# Designing a minibinder against a Halorubellus HalOD1 domain

A lone histidine stands out at the binding site of the HalOD1 output domain-containing protein from Halorubellus. It is the site's only aromatic residue, set among aliphatic side chains, prolines, small polar residues and aspartates. The binder is a helical miniprotein of 90 residues. All structures and outcomes here are model predictions, and none has been checked by experiment.

Target sequence: MNPIVDIVSTVAEATGESHTDLPPLLETIDPDAIVAFVDSAADDASLAFDYHGHRITVDGSGAVETARLSEAALD

Starting binder sequence: SSESRRERIERLIAKLKRARRLIEEAPGEERERRARDLFLMVKILGPGGEEAYEYARAFMRGEGVDFESISDEALANLARAVSIFLRLVQ

Folding the sequences together gives this model.
């Protein structure tokens, strides 16, 4: 299980882009903060942030979920 | 306190040796997954990823690697990727 790879891979798959064509994760969030969260948080705790047009949620077990941000938020 | 560039390189090499052992000793599918994850993290975490990847690949192949030639940017990138790898594999 690797939440860092999972975040970038899931977004790459959703957008059809290569992993290396996405913005480096460090420009959005310190990857060490994600690891520290998974190491110390209860399994049902969550960490959320936005990366490359997607809402990323990581739970305390290290599971990653992604959802494309809605373009309709201001309609 | 601050750590010298030479000390950073020595610590990186020690961590790379540990990572290499963890990859080589893993059974079948897990070995390939661990190697793939390390190399991908090296490429995607931040700037200097292509250079950091070249150093990591040479090291994992058992090549003689002159780490004193690594740029500071790639050194930081590689050190971060290996440290994360070691935390996640344990």
């Amino acid at each position: 299980m690797n939440p860092i790879v999972d975040i970038v891979s899931t977004v790459a798959e959703a957008t059809g882009e290569s992993h290396t064509d996405l913005p480096p994760l460090l420009e959005t969030i310190d990857p060490d903060a994600i690891v520290a969260f998974v190491d110390s948080a209860a399994d049902d705790a969550s960490l959320a942030f936005d990366y490359h047009g997607h809402r990323i949620t990581v739970d305390g077990s290290g599971a990653v979920e992604t959802a494309r941000l809605s373009e309709a938020a201001l309609d | 306190s601050s750590e010298s560039r030479r000390e950073r390189i020595e610590r990186l090499i020690a961590k790379l040796k540990r990572a290499r052992r963890l990859i080589e000793e893993a059974p079948g599918e897990e070995r390939e997954r661990r190697a793939r994850d390390l190399f991908l993290m090296v490429k995607i975490l931040g700037p200097g990823g292509e250079e950091a990847y070249e150093y990591a690949r040479a090291f994992m192949r058992g090549e003689g690697v002159d780490f004193e030639s690594i740029s500071d940017e790639a050194l930081a990138n590689l050190a971060r990727a290996v440290s994360i790898f070691l935390r996640l594999v344990q």

Binder helix 2 and the following loop lie against the target from Ile4 to Pro31, including His19, while helix 4 reaches target Asp30, Asp32 and Asp39. Each mutant is built on and compared with the reference, the best design up to that point.

## The faces of helices 2 and 4

I84M replaces a helix 4 isoleucine that rests on target Pro31. With this mutation, the binder is predicted to grip the target less well. Met84 reaches target Ile4, Pro31 and Asp32, but binder Met41 loses Ile4. The longer chain may compete with its neighbor for the same surface.

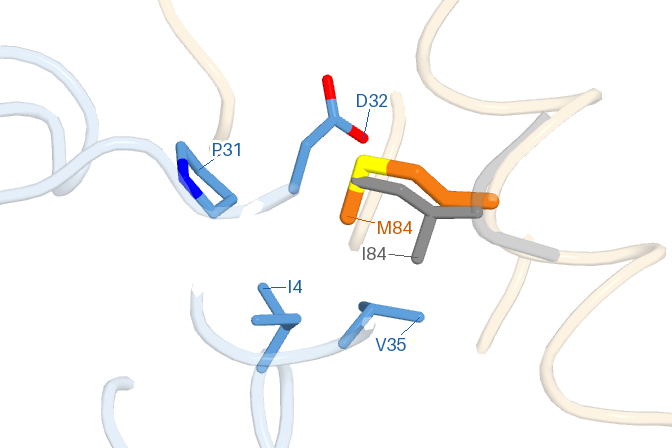
I84M near target Ile4, Pro31, Asp32 and Val35, with the old side chain gray, the new one orange and target residues blue. The close-ups each come from a single predicted structure, whose polar contacts are dashed; the text follows the consensus of the predictions, so the two can differ.

L40S shortens a helix 2 leucine that lies against target Val5 and His19. The mutant performs worse than the reference in the model. Ser40 keeps only Val5, and binder Asp37 loses its own contact with that valine. Serine is probably too small and polar to cover this patch.

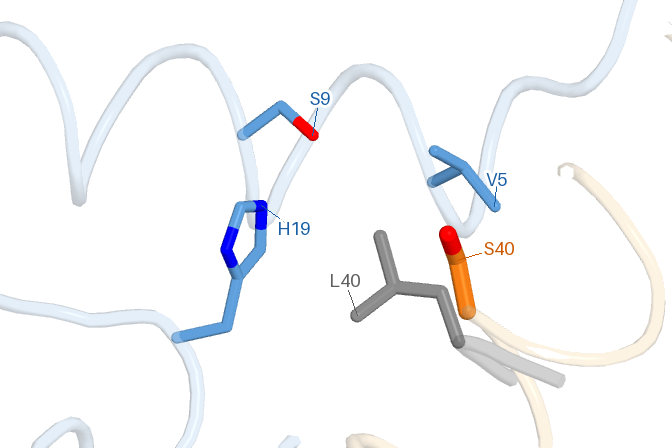
L40S with target Val5, Ser9 and His19.

R33V changes a helix 2 arginine that only grazes target Met1. It likely leaves complex formation unaffected. Val33 makes no lasting contact with the target, consistent with a position outside the working interface.

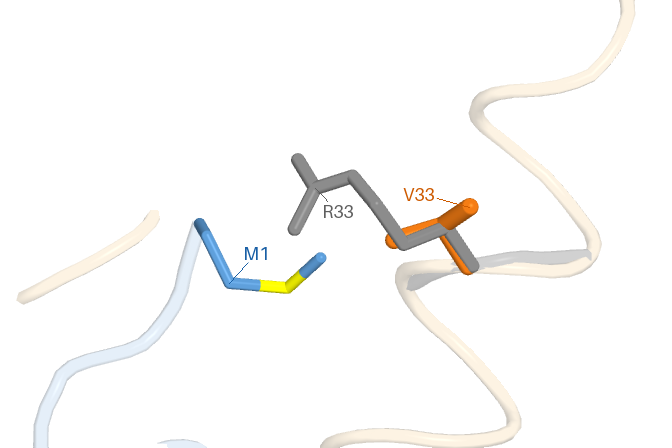
R33V beside target Met1.

I84H puts an imidazole in place of the isoleucine on target Pro31. The predicted grip is much weaker, and the model cannot place the binder reliably. A rigid, polar ring probably fits this largely nonpolar spot even less well than methionine.

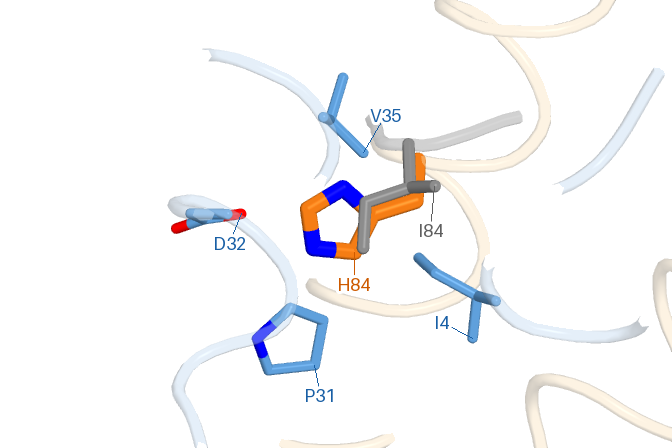
I84H with target Ile4, Pro31, Asp32 and Val35.

## The end of helix 2 and the adjoining loop

L45H alters a loop leucine that touches target Pro31 and forms a backbone hydrogen bond with target Leu26. The mutant performs far worse than the reference, with no dependable predicted arrangement. Burying polar ring nitrogens without partners could be the cost.

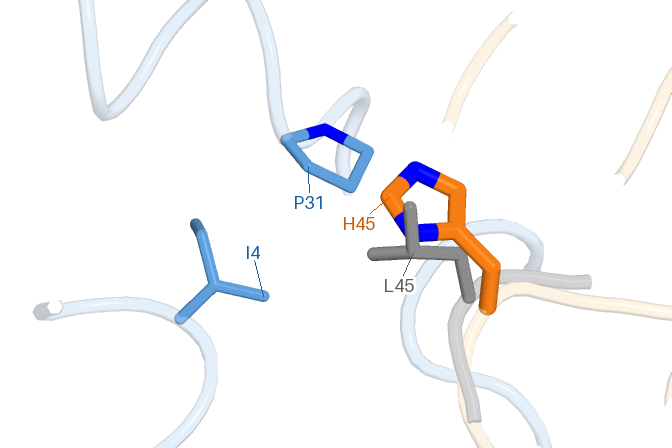
L45H near target Ile4 and Pro31.

L45F exchanges the same leucine for a phenyl ring. It likely favors complex formation, and the mutant becomes the reference. Phe45 covers target Ile4 as well as Pro31, although the backbone bonds from binder positions 44 and 45 to target Leu25 and Leu26 disappear. Added nonpolar contact may outweigh that loss in this background.

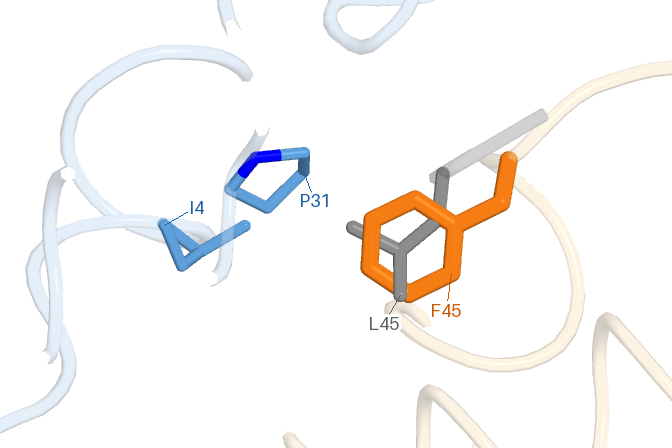
L45F near target Ile4 and Pro31.

I44T changes a helix 2 isoleucine that now rests on target Val8. The binder is expected to hold the target much less firmly. Thr44 touches Val8 and His19, and binder Phe45 gains a backbone bond to target Leu26. These added contacts do not explain the decline.

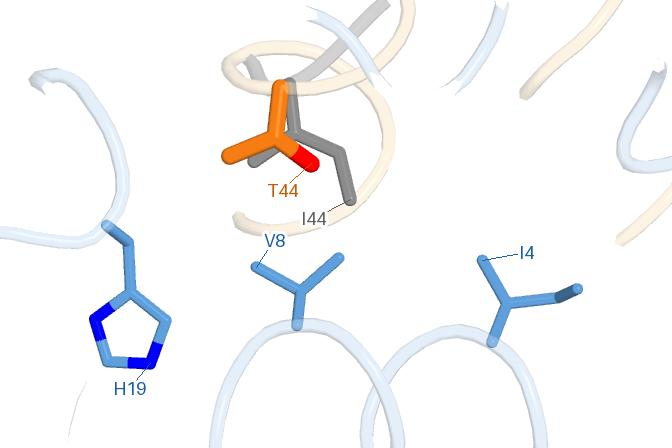
I44T with target Ile4, Val8 and His19.

G46F adds a large side chain to a loop glycine that just brushes target Pro24. In the model, this mutant fares far worse than the reference. Phe46 meets target Leu26 and Pro31, and its neighbors shift: binder Ile44 gains target Thr20, Phe45 gains Val5 and Val8, and Leu40 loses Val5. The loop may need glycine's small size or backbone freedom.

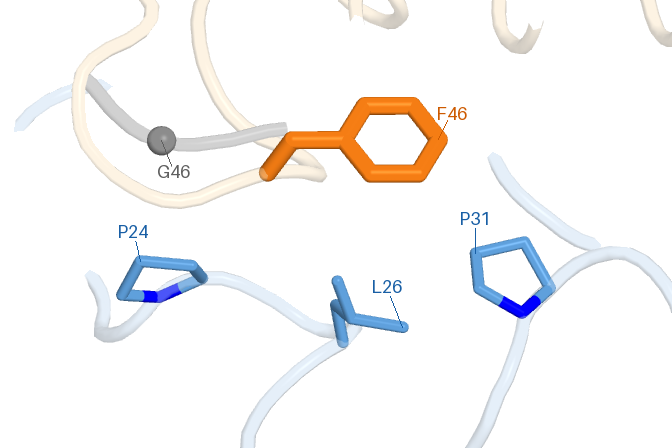
G46F with target Pro24, Leu26 and Pro31.

L40I/I44T changes both the leucine on target Val5 and His19 and the isoleucine on target Val8. The pair likely favors complex formation and is carried forward. Ile40 keeps the leucine's partners, while Thr44 touches Val8 and His19 and forms a backbone bond with target Leu25. Binder Phe45 bonds to the backbone of Leu25 and Leu26, and Lys43 gains His19, though Leu88 loses target Pro3.

Because I44T alone is strongly unfavorable, its effect appears to depend on position 40, one helical turn away. The two β-branched residues may together seat the helix so that the backbones pair well. L40I is not tested alone, so its separate contribution is unknown.

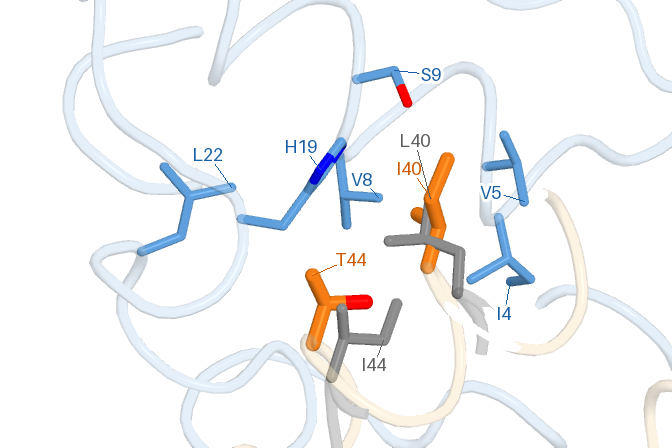
L40I/I44T with target Ile4, Val5, Val8, Ser9, His19 and Leu22.

M41L replaces a helix 2 methionine that touches target Val5 in the new reference. The modelled grip becomes much weaker. Leu41 contacts target Ile4 instead. Binder Thr44 leaves Val8 and His19 for Ile4 and a backbone bond to Leu26, Ile40 gains Val8, and Lys43 loses His19. The branched leucine seems to shift the helix where flexible methionine can adapt.

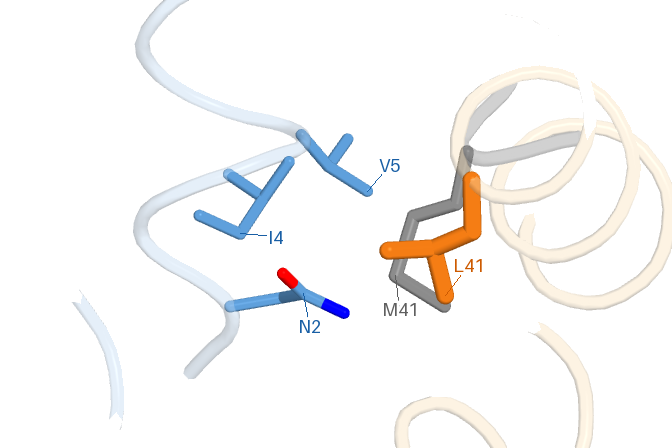
M41L with target Asn2, Ile4 and Val5.

D37I/F45L changes a helix 2 aspartate on target Val5 together with the phenylalanine that covers target Ile4 and Pro31 and bonds to the Leu25 and Leu26 backbone. The mutant is computed to perform far worse than the reference. No reliable complex emerges, and this result alone cannot assign the loss to either mutation.

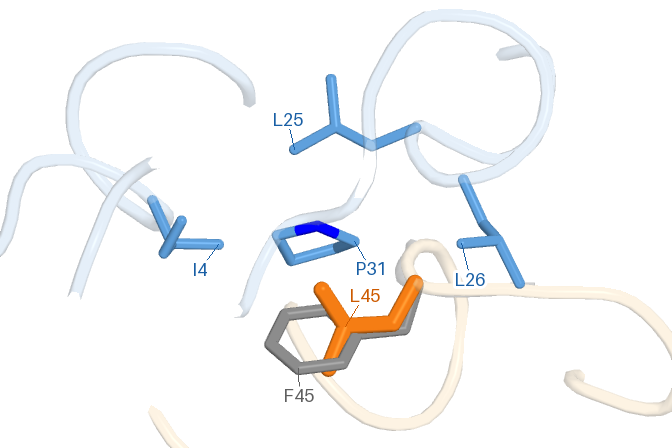
The F45L mutation of D37I/F45L, with target Ile4, Leu25, Leu26 and Pro31.

## The acidic edge and the Pro31 patch

R87W removes a helix 4 arginine that forms a salt bridge with target Asp39. It likely disfavors complex formation. Trp87 lies against target Val35 and Asp39, and binder Ile84 also gains Val35. This extra packing apparently does not replace the charge pairing.

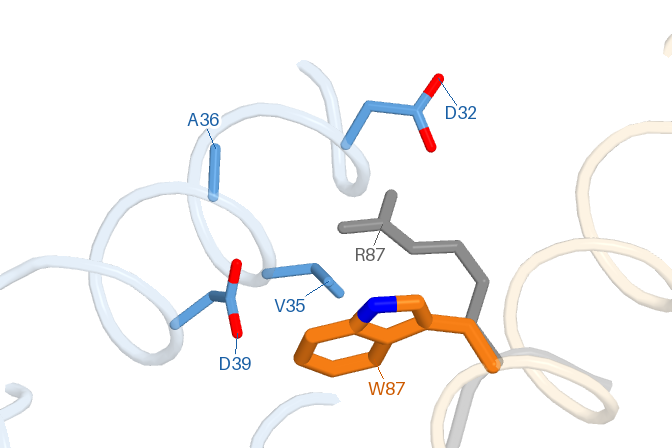
R87W with target Asp32, Val35, Ala36 and Asp39.

F45L, now alone, replaces the ring on target Ile4 and Pro31 with the original leucine. The binder is predicted to grip the target better, and this mutant becomes the reference. Leu45 retains Pro31 and the backbone bonds to Leu25 and Leu26, while binder Met41 takes over Ile4.

The preference at position 45 has thus reversed: phenylalanine leads alongside Leu40 and Ile44, leucine alongside Ile40 and Thr44. The altered helix may leave less room for a ring. The result also points to D37I as the damaging mutation in D37I/F45L.

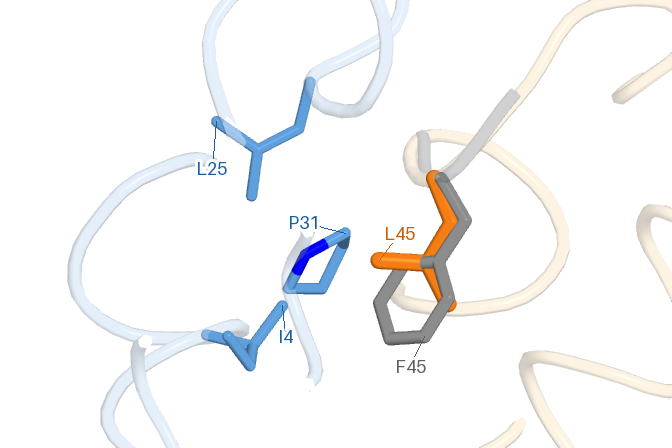
F45L with target Ile4, Leu25 and Pro31.

## Around target His19 and Thr20

E50Y changes a helix 3 glutamate that touches target Thr20. The mutant performs on par with the reference in the model and is not kept. Tyr50 makes the same contact, suggesting that this peripheral position does not depend on charge.

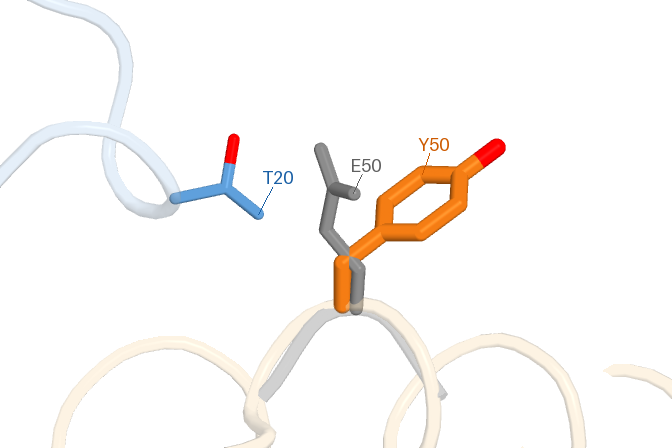
E50Y beside target Thr20.

I40V trims a carbon from the isoleucine on target Val5 and His19. It likely leaves complex formation about the same, and Ile40 stays. Val40 reaches both partners, so a slightly smaller branched, nonpolar side chain appears sufficient.

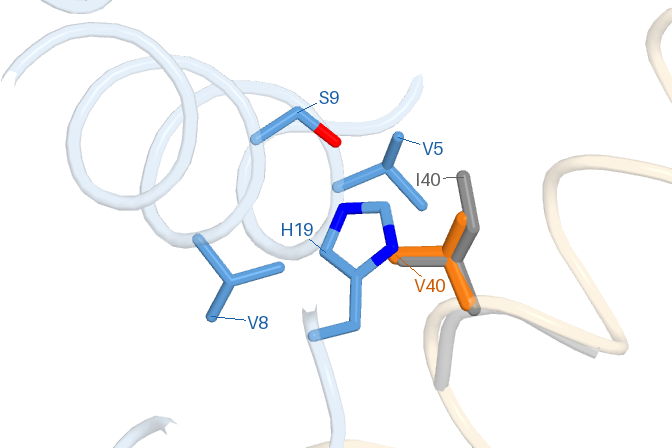
I40V with target Val5, Val8, Ser9 and His19.

## Polar and nonpolar contacts across the helices

E50L/R80W replaces the glutamate on target Thr20 and a helix 4 arginine that lies against target Leu26 and forms salt bridges with Asp30 and Asp32. The predicted grip weakens. Leu50 keeps Thr20, while Trp80 touches Leu26, Pro31 and Asp32 and hydrogen-bonds to the last. Binder Leu45 and Ile84 gain target Ile4, but Ile84 loses Pro31 and Asp32, and Pro47 loses Pro24. The missing salt bridges are a plausible cause, although neither mutation is isolated.

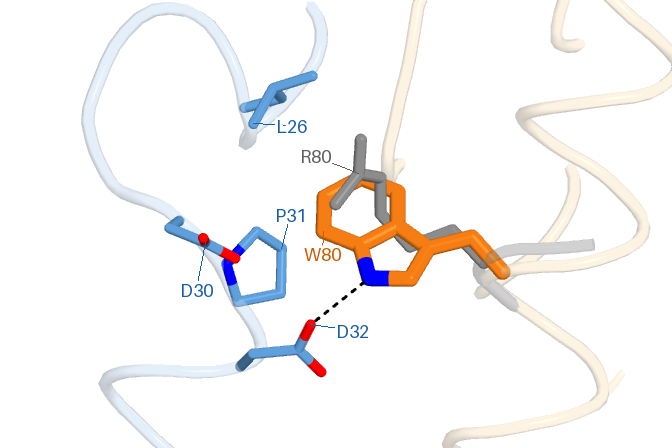
The R80W mutation of E50L/R80W, with target Leu26, Asp30, Pro31 and Asp32.

L88T changes a helix 4 leucine that rests on target Asn2 and Val35. The mutant is computed to perform worse than the reference. Thr88 keeps Val35 and hydrogen-bonds to Asn2, while binder Pro47 loses target Pro24. A hydrogen bond that competes with water may be worth less than leucine's nonpolar bulk.

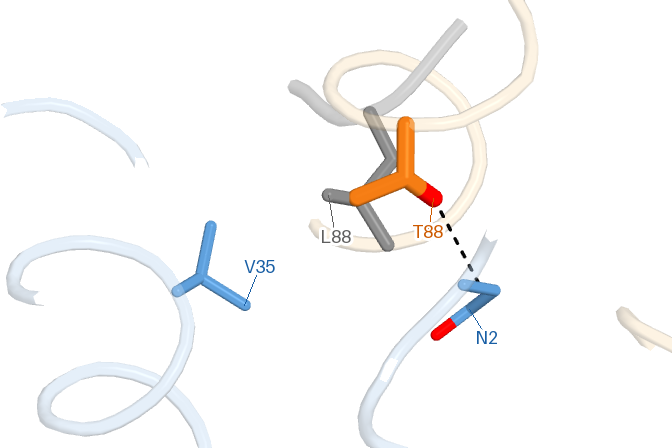
L88T with target Asn2 and Val35.

I40E introduces a charge where isoleucine meets target Val5 and His19. It likely disfavors complex formation strongly. Glu40 touches Val5 and hydrogen-bonds to His19, while binder Lys43 loses His19 and Asp37 gains target Asn2. The new bond probably cannot repay the cost of partly burying a carboxylate, in keeping with the poor result for serine here.

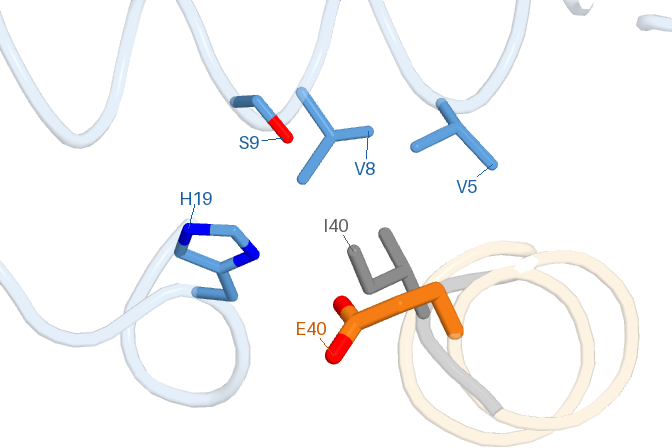
I40E with target Val5, Val8, Ser9 and His19.

R21A/D37L changes a helix 1 arginine with no stable target contact and the aspartate on target Val5. The binder is expected to grip far less well, and the model finds no trustworthy placement. The resemblance to D37I casts suspicion on position 37, although R21A could affect the binder's own fold. The Val5 contact does not explain why aspartate should be preferred.

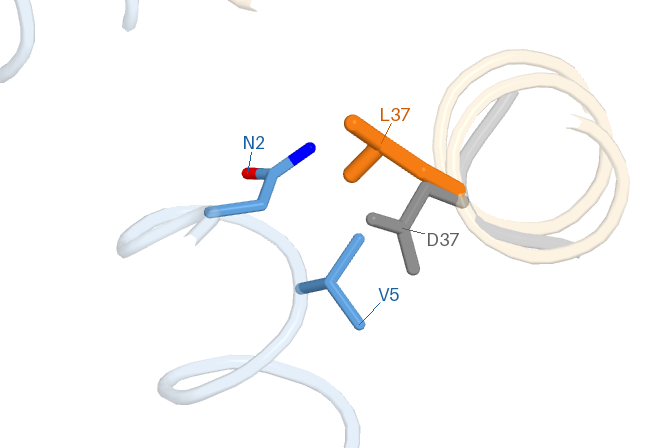
The D37L mutation of R21A/D37L, laid onto the reference's pose, with target Asn2 and Val5.

## The resulting complex

The best design is the reference established by F45L. Since position 45 has returned to leucine, it differs from the start only by L40I/I44T. It is predicted to bind far better than the starting design, with a confidently modelled interface.

Final binder sequence: SSESRRERIERLIAKLKRARRLIEEAPGEERERRARDLFIMVKTLGPGGEEAYEYARAFMRGEGVDFESISDEALANLARAVSIFLRLVQ

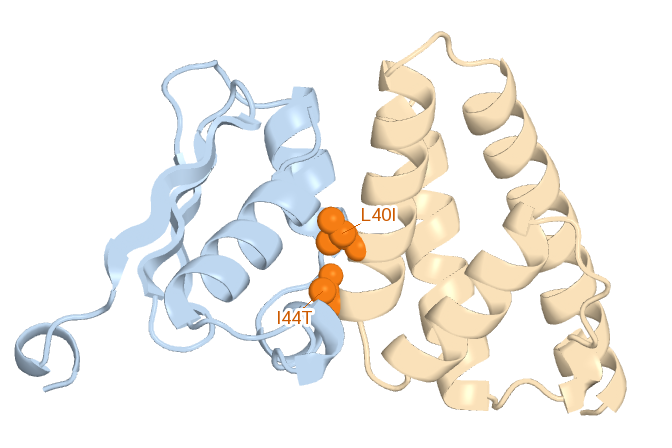
The final complex, with the target pale blue, the binder pale orange and side chains that differ from the start as orange spheres.

## What the target asks of a binder

The predictions favor a closely fitted, mostly nonpolar center. Binder position 40 needs isoleucine or valine against target Val5 and His19, and Thr44 suits Val8 and His19 when paired with Ile40, but not with Leu40. Flexible Met41 covers target Ile4. Position 45 needs a nonpolar side chain on Pro31, preferably leucine in this setting, and its backbone pairs with target Leu25 and Leu26. Glycine is preferred to a bulky ring at 46.

On helix 4, the predictions favor Ile84 on target Pro31 and Leu88 on Asn2 and Val35. Positive charge suits the acidic edge, with Arg87 facing Asp32 and Asp39 and, on less direct evidence, Arg80 facing Asp30 and Asp32. Binder positions 33 and 50 tolerate the single mutations tried.

The models argue against polar substitutions at binder positions 40, 45, 84 and 88, tryptophan in place of the interface arginines, and branched nonpolar replacements for Asp37. Extra contacts alone are a poor guide: the favored side chains are those that fit with their neighbors.